The target was the macrolide export ATP-binding/permease protein MacB.

Target sequence: MLTVKDLHKSYQVGKTTYEVLKGVSLTVEKGEFVAVMGPSGSGKTTLLNCISCYIPIDSGEIMLGDRQLANLSEDALAKVRNRQLGFVFQDFLLLDGLTVRENILLPAIIGGAVTGQTEARADQLCDVFGISAIRDKYPAEISGGEKQRTAVARALINHPLLILADEPTGNLDSKSSRAVIRSFEQAKESLEATIFMVTHDSFAASFCDRVVILRDGVVWRTLEKGATDRTAFQDQLLDAIRDMGKE

Starting minibinder sequence: MTEAERKIARQAERARRFFRKFGPPKNEAAFELLYFYLRPAVPPEYHDELREALREVVEEVEEERRR

Modelled complex:
């Protein structure tokens, strides 16, 4: 689903060039839930922005589905950003003036493209995430967990190839973090969603199929959960993070 | 008009129709969320210009609603 090969990205600040990604390679298979972890300055956010077509790469390759992103015109990149990527970010922002259903439809409403098919999709997403009973309620009337499921459903309205999640469990307590991860697991199980998450949270990462650890713009280590239970996998992740810090 | 300017104008018109129907954003977080969903159609190097155009639309609709 996603292939990143030898990705390089630098920023110019004044006269200084800061190399942020220094040949990053990783893959995400269809239906896989993958996390990228690493300290501040490791390149996690830059990697996410490159994959999202938000910033151009300097060299390397990004393949999304069967498309090489580096070879696309700006018009084609705009279509990828608009239709083929879904986004979930830390605050799970909903518009208080819109119902749950209207929030899920927001990308279609604001684009003027609400059709019977998009409405049916919104209803399907409500069923998948167990929020059909609240679809006519406003954000002030629903729980934090219901808001999170609404935001995940919204990310899926356009049938994206890939969901990008930027610190989705951020400053949440463990109960709320588990609810967010359950929403991603439901998207994966019920809709075969492919999920790429950047996070510093080893608890959240321990639910993923694979974790890629970045340090100083390179892949430092990749860990696969496999048959390992979540708690043991989390211990492995914590050990790896500790080892990375003994630079 | 450049292609980027046409894309910005198109997004500004979509925002205007949305704000007239649902009201302008009541706070910065609501504005940023709407900007997030409008910006994918605009090349990233023009995102600051898009943001400014959208703030002008917010002011326009707010003034209309005060009358």
């Amino acid at each position: 689903m996603l292939t990143v090969k030898d990705l390089h990205k630098s920023y110019q600040v004044g006269k200084t060039t800061y190399e942020v990604l220094k040949g990053v390679s990783l893959t995400v298979e269809k239906g896989e839930f993958v996390a990228v972890m690493g300290p501040s300055g490791s390149g996690k956010t830059t990697l996410l922005n490159c994959i999202s077509c938000y910033i151009p790469i300097d060299s390397g390759e990004i393949m999304l589905g069967d498309r090489q992103l580096a070879n696309l015109s700006e018009d084609a990149l705009a279509k990828v950003r608009n239709r083929q990527l879904g986004f979930v970010f830390q605050d799970f922002l909903l518009l208080d003036g819109l119902t749950v259903r209207e929030n899920i439809l927001l990308p279609a409403i604001i684009g003027g493209a609400v059709t019977g098919q998009t409405e049916a999709r919104a209803d399907q997403l409500c069923d998948v995430f167990g929020i059909s009973a609240i679809r006519d309620k406003y954000p002030a009337e629903i729980s934090g967990g219901e808001k999170q499921r609404t935001a995940v459903a919204r990310a899926l309205i356009n049938h994206p190839l890939l969901i990008l999640a930027d610190e989705p469990t951020g400053n949440l307590d463990s109960k709320s973090s588990r609810a967010v991860i359950r929403s991603f697991e439901q998207a994966k199980e019920s809709l075969e969603a492919t999920i790429f998450m950047v996070t510093h949270d080893s608890f959240a990462a321990s639910f993923c199929d694979r974790v890629v650890i970045l340090r100083d713009g390179v892949v430092w280590r990749t860990l696969e959960k496999g048959a390992t239970d979540r708690t043991a996998f989390q211990d492995q992740l914590l050990d790896a993070i500790r080892d990375m810090g003994k630079e | 008009m450049t292609e980027a300017e046409r894309k910005i104008a198109r997004q500004a018109e979509r925002a205007r129709r949305f704000f007239r129907k649902f009201g302008p954003p009541k706070n910065e977080a609501a504005f940023e969320l709407l900007y997030f969903y409008l910006r994918p159609a605009v090349p990233p190097e023009y995102h600051d210009e898009l943001r400014e155009a959208l703030r002008e639309v917010v002011e326009e609709v707010e003034e209309e609603r005060r009358r």

All structures and effects came from computed models of the complex, compared with one another, and nothing was measured.

The first candidate, P40Q, greatly improved predicted binding over the starting design. In binder helix 2, P40 had rested against target R81 and N82, with a hydrogen bond from its backbone to R81. Glutamine kept the R81 contacts and added a hydrogen bond to N82. Its amide probably suited this polar patch better, and removing proline may also have eased the helix. This candidate became the reference, the design on which further mutations were made and judged.

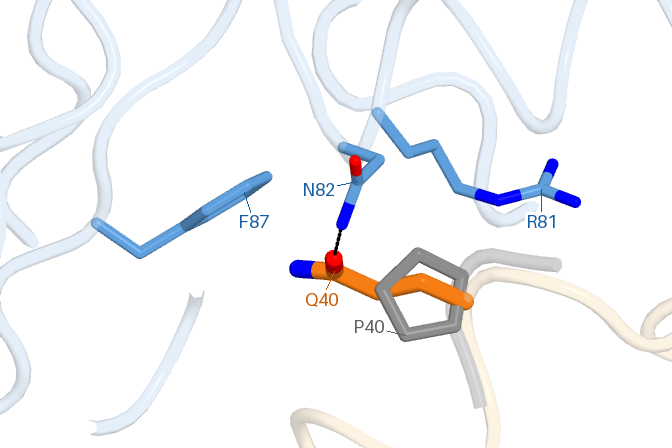
P40Q is shown beside target R81, N82 and F87, with the old side chain gray, the new one orange and target residues blue. Dashes in these pictures mark polar contacts in a single prediction; the text goes by what most predictions agree on, which may be fewer bonds.

Introduced into the reference, A29S produced no net change in predicted binding. Alanine and serine at this helix 2 position both only grazed target L93, so the added hydroxyl apparently had little to gain or disturb. The mutation was not kept.

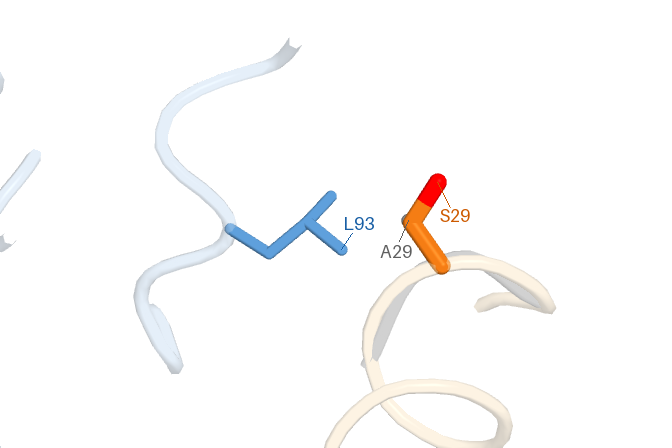
A29S is shown next to target L93.

Here F36I+Y37Q+P44L sharply lowered predicted binding. In the reference, binder F36 lay against target F87 and F89, and binder P44, in a loop, against target Y54. Binder Y37 met target L106, P107, I110 and R154, hydrogen bonding to the arginine. The candidate could not be placed reliably, so its contacts were unknown. Losing two aromatic rings from a largely hydrophobic surface was a plausible cause, though no mutation could be blamed alone.

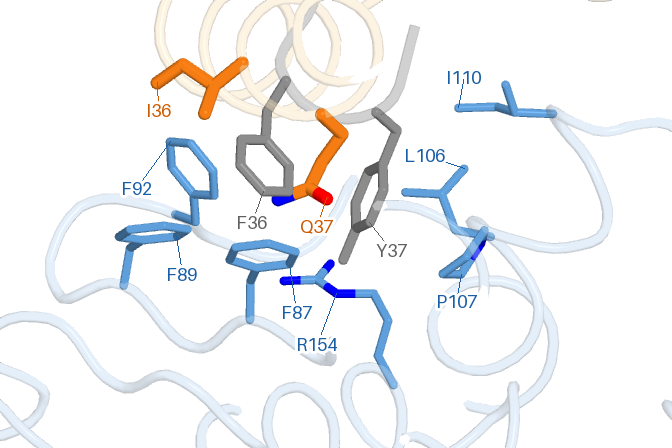
Y37Q and F36I are laid onto the earlier design's pose, near target F87, F89, L106, P107, I110 and R154.

Under F22M+E32I+R39Y, interaction with the target was predicted to be strongly disfavoured. F22 in binder helix 1 had touched target L98, R39 in helix 2 had leaned on target Y54, and binder E32 had no lasting partner. No dependable binding geometry emerged, and the old contacts did not reveal which change mattered.

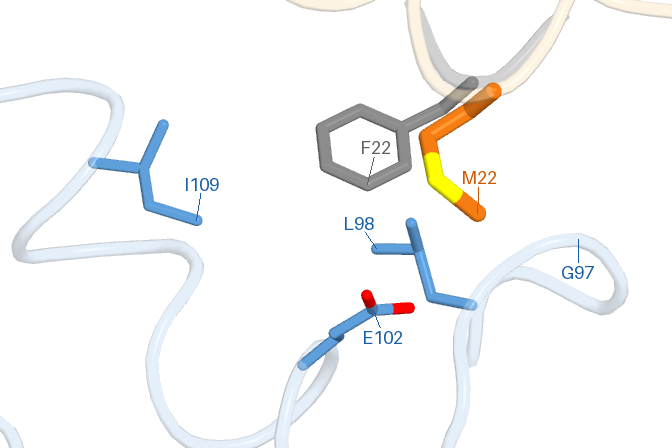
F22M is shown among target G97, L98, E102 and I109.

With F22A+E32K+L33H, the binder's modelled hold loosened greatly, and its position on the target became uncertain. Binder L33 had nestled among target L93, L95, L106 and R154, where a polar histidine probably fitted poorly. Alanine also removed the ring that had reached target L98, and E32K reversed a charge, so the causes could not be separated.

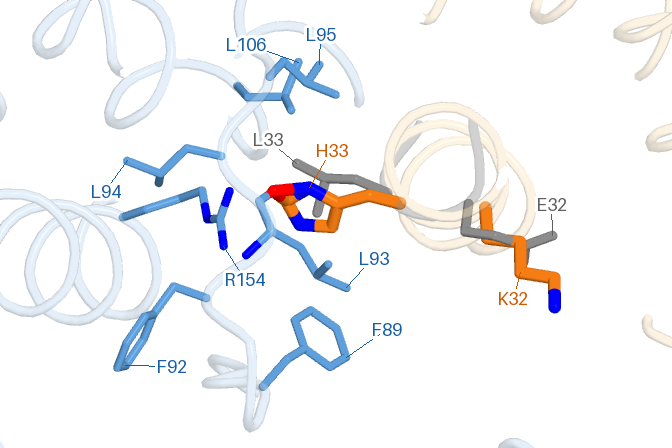
L33H and E32K are shown with target F89, L93, L95, L106 and R154.

The next candidate was Y37E alone, and predicted binding worsened greatly. Glutamate still touched target L106 and I110, but lost P107 and both the packing and the hydrogen bond with R154. A new hydrogen bond from the backbone of binder V42 to target R81 did not compensate. The site appeared to need a broad ring against its nonpolar residues, where a carboxylate would be costly to bury.

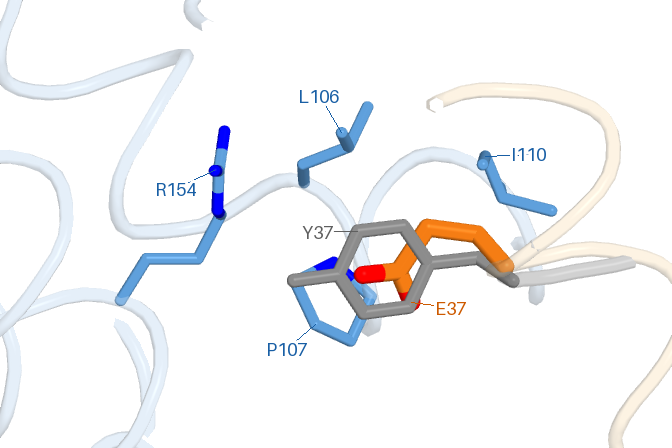
Y37E is shown against target L106, P107, I110 and R154.

Added to the reference, A29L+V42A+P43Y produced a large loss in predicted binding. Yet contacts grew: binder L29 settled onto target L93, the A42 backbone hydrogen bonded to target R81, and Y43 kept proline's contact with target E74 while also touching and hydrogen bonding to D75. Binder E3 came near the like-charged target D75, a possible penalty, but the contacts did not explain a loss this large.

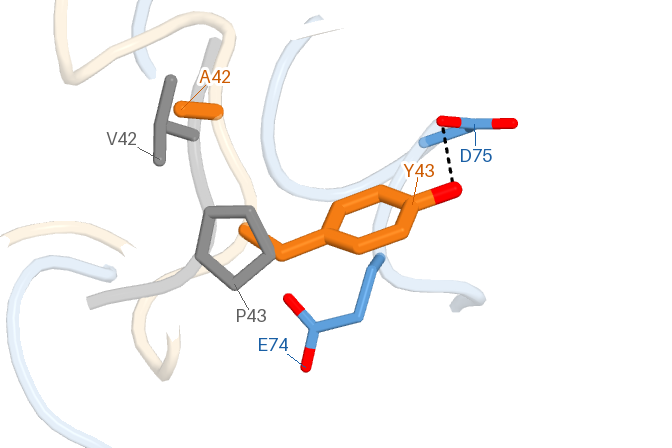
P43Y and V42A are shown near target E74 and D75.

On its own, L33A lowered predicted binding steeply. Leucine had reached target L93, L95, L106 and R154, whereas alanine reached only L95, and binder F18 also lost contact with target I110. The short side chain probably left a hydrophobic hollow unfilled, marking L33 as an anchor.

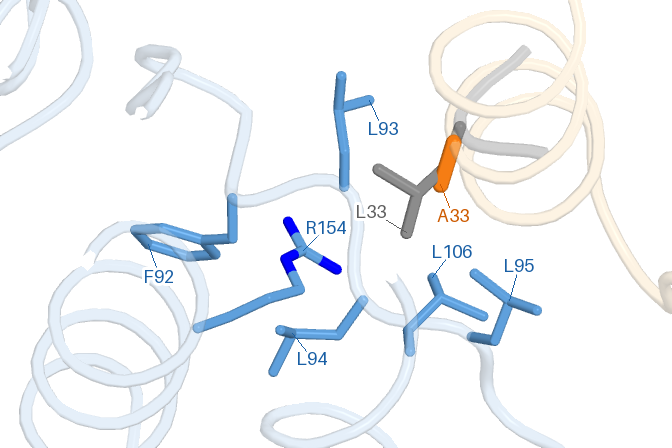
L33A is shown among target L93, L95, L106 and R154.

Under E32D, the predicted interaction was essentially unaffected, and the reference stayed as it was. Neither acidic side chain engaged the target steadily. Binder Q40 gained a hydrogen bond to the backbone of target R81, while binder F18 lost target I110. These shifts either offset each other or mattered little.

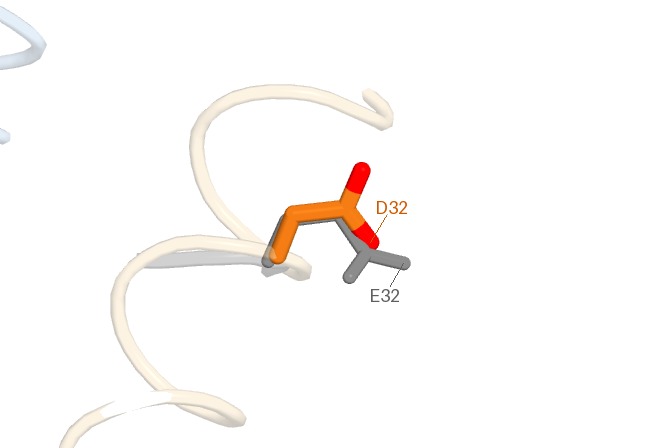
E32D is shown with no target residue close enough to be drawn.

With E32W+R39W+Q40H, the predicted hold on the target became far looser, and no trustworthy placement was found. Histidine replaced the glutamine that had hydrogen bonded to target N82. Bulky tryptophans replaced binder R39, which had rested on target Y54, and the unpartnered E32. Either the lost amide or the added bulk could have been responsible.

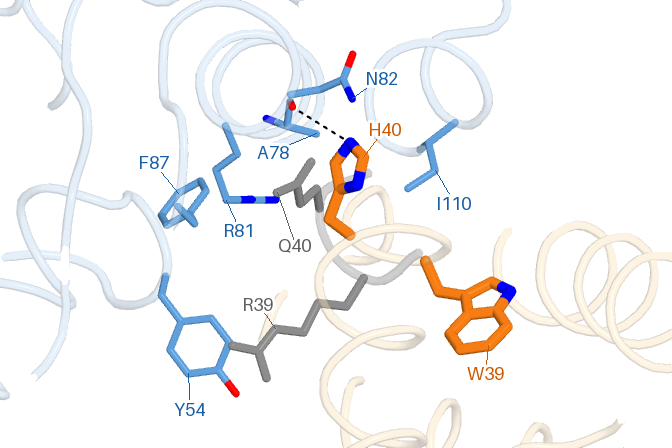
Q40H and R39W are shown near target Y54, R81, N82 and F87.

The following candidate carried K7L, and computed binding held about level. K7 in binder helix 1 had formed a salt bridge with target D75, and leucine made no lasting contact in its place. The bridge seemed to contribute little, as is common for ion pairs exposed to water. The reference retained K7.

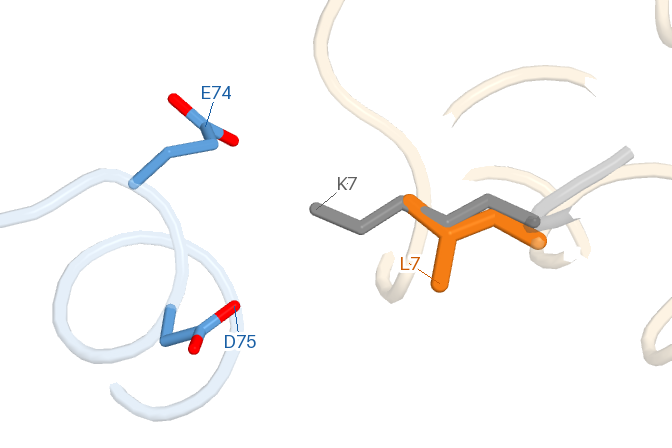
K7L is shown beside target E74 and D75.

Introduced into the reference, L38F+R39G+P43A produced a gain in predicted binding. Binder F38 lay against target I110 as leucine had, and A43 kept proline's contact with target E74. G39 gave up arginine's contact with target Y54 and only brushed R81. Meanwhile binder Q40 gained a hydrogen bond to the backbone of target R81 and packed against N82. The smaller residues may have let this end of helix 2 sit closer, or the ring may have covered I110 better, but no mutation was tested alone. All three were carried into the new reference.

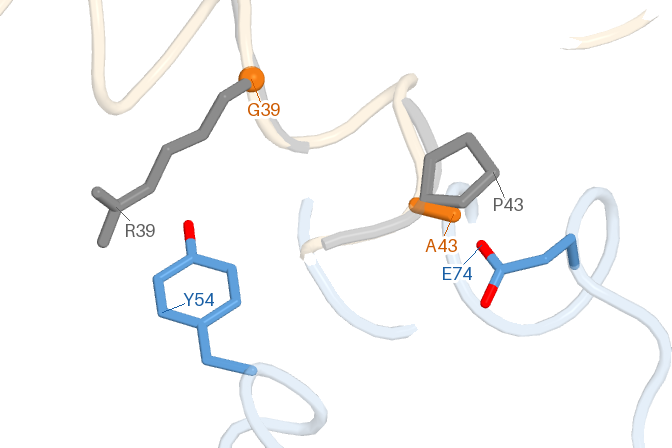
P43A and R39G are shown near target Y54 and E74.

Here L33F+Y37F+A43G greatly lowered predicted binding. Binder F33 kept most of leucine's partners but lost target L94, while F37 exchanged target L106 for F89. G43 scarcely reached target E74. Elsewhere, binder F18 lost target I110, and Q40 lost its hydrogen bonds to target N82 and the R81 backbone. A larger anchor, a missing hydroxyl or a more flexible loop may have shifted how the binder sat.

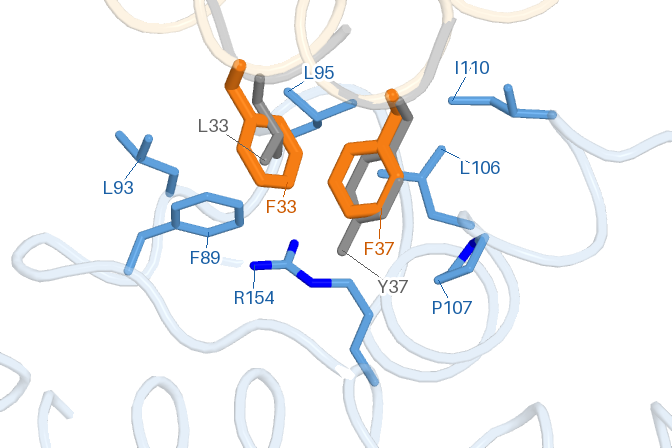
L33F and Y37F are shown among target F89, L93, L95, L106, P107, I110 and R154.

Under R10E+A29S+Y35H, the modelled interaction was about the same. Binder positions 10 and 35 had no consistent partner before or after, and position 29 still only skimmed target L93, which probably explained the tolerance. A new hydrogen bond from the binder's A43 backbone to target E74 brought no evident benefit, and the mutations were not kept.

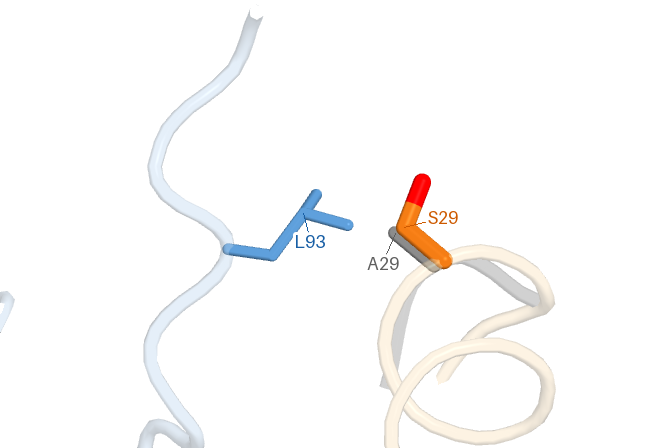
A29S is shown alongside target L93.

With L33I+Q40D+P44W, the computed hold weakened greatly, leaving the bound arrangement unresolved. In the reference, binder L33 touched target F89, L93, L94, L95, L106 and R154, Q40 bonded to target R81 and N82, and P44 rested on target Y54. Isoleucine's different branching, aspartate's shorter reach and charge, or tryptophan's bulk could each have spoiled the fit.

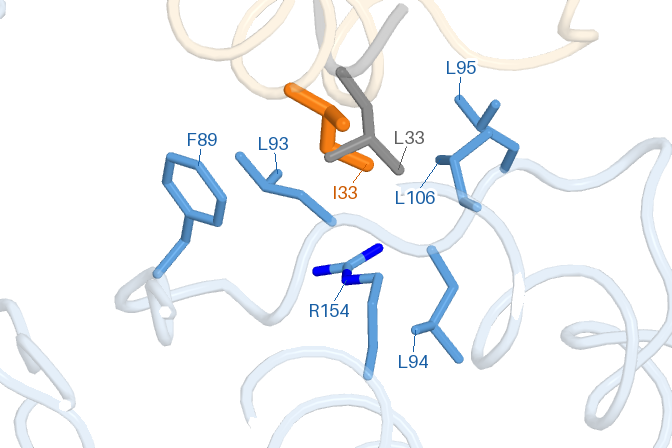
L33I is shown among target F89, L93, L94, L95, L106 and R154.

For F22Y+N27D+E52A, predicted binding held steady. Binder Y22 met target L98 as phenylalanine had, suggesting that either ring served. D27, in a binder loop, lost only a glancing contact with target D96, and position 52 in helix 3 had no regular partner either way. The reference was unchanged.

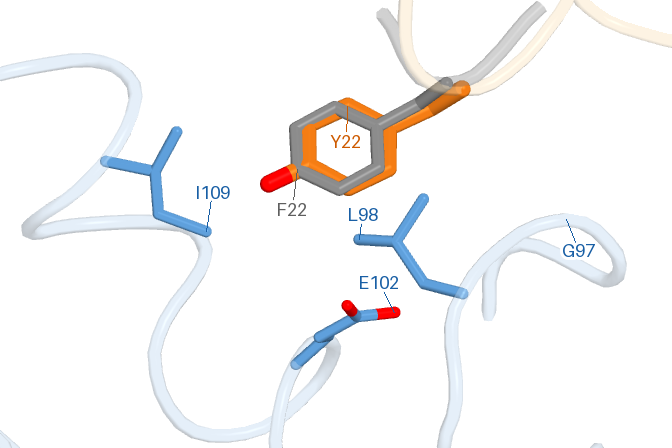
F22Y is shown near target G97, L98, E102 and I109.

Added to the reference, R14A+A29L+Y37R produced a large loss in predicted binding, with no reliable model of the new contacts. Binder R14 had only brushed target I110, G111 and G112, and A29 had grazed target L93, whereas Y37 had pressed against target L106, P107 and I110. Replacing that ring with a charge was the likeliest cause, in keeping with Y37E, although it was not isolated here.

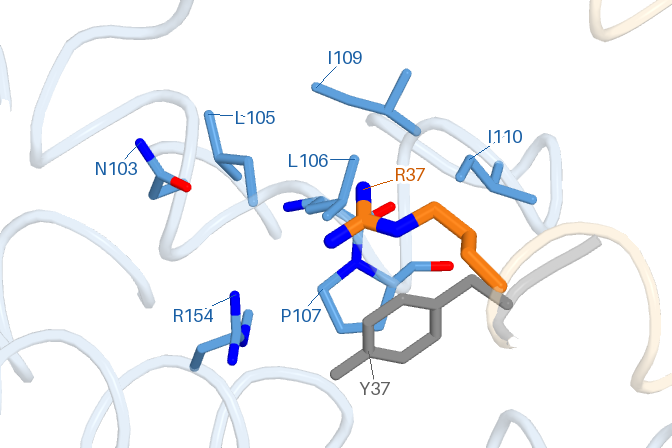
Y37R is laid onto the earlier design's pose, near target L106, P107, I110 and R154.

The best design overall carried L38F+R39G+Q40 in place of the starting helix 2 residues, along with A43, or in full L38F+R39G+P40Q+P43A. It was predicted to bind far better than the start, with a confidently modelled interface.

Final sequence: MTEAERKIARQAERARRFFRKFGPPKNEAAFELLYFYFGQAVAPEYHDELREALREVVEEVEEERRR

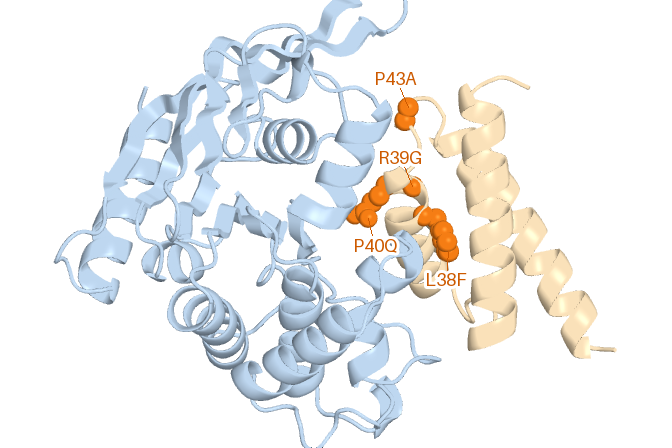
The final complex is shown with the target pale blue, the binder pale orange and the side chains that differ from the start as orange spheres.

The predictions favoured a hydrophobic binder face with a polar edge. At its centre were leucine at 33, filling the hollow around target L93, L95 and L106, and tyrosine at 37, covering target L106, P107 and I110. Binder F18, L34, F36, F38 and an aromatic ring at 22 extended that face, though their separate contributions were not established. At the edge, glutamine at 40 was favoured beside target R81 and N82, and small residues at 39 and 43 did well together with F38. Binder positions 7, 10, 27, 35 and 52 tolerated the changes tried. The models argued against shrinking L33 or making Y37 acidic, and every combination that replaced L33, Y37 or Q40 fared far worse. So did those placing large aromatic rings at 39, 43 or 44, even when contacts were added.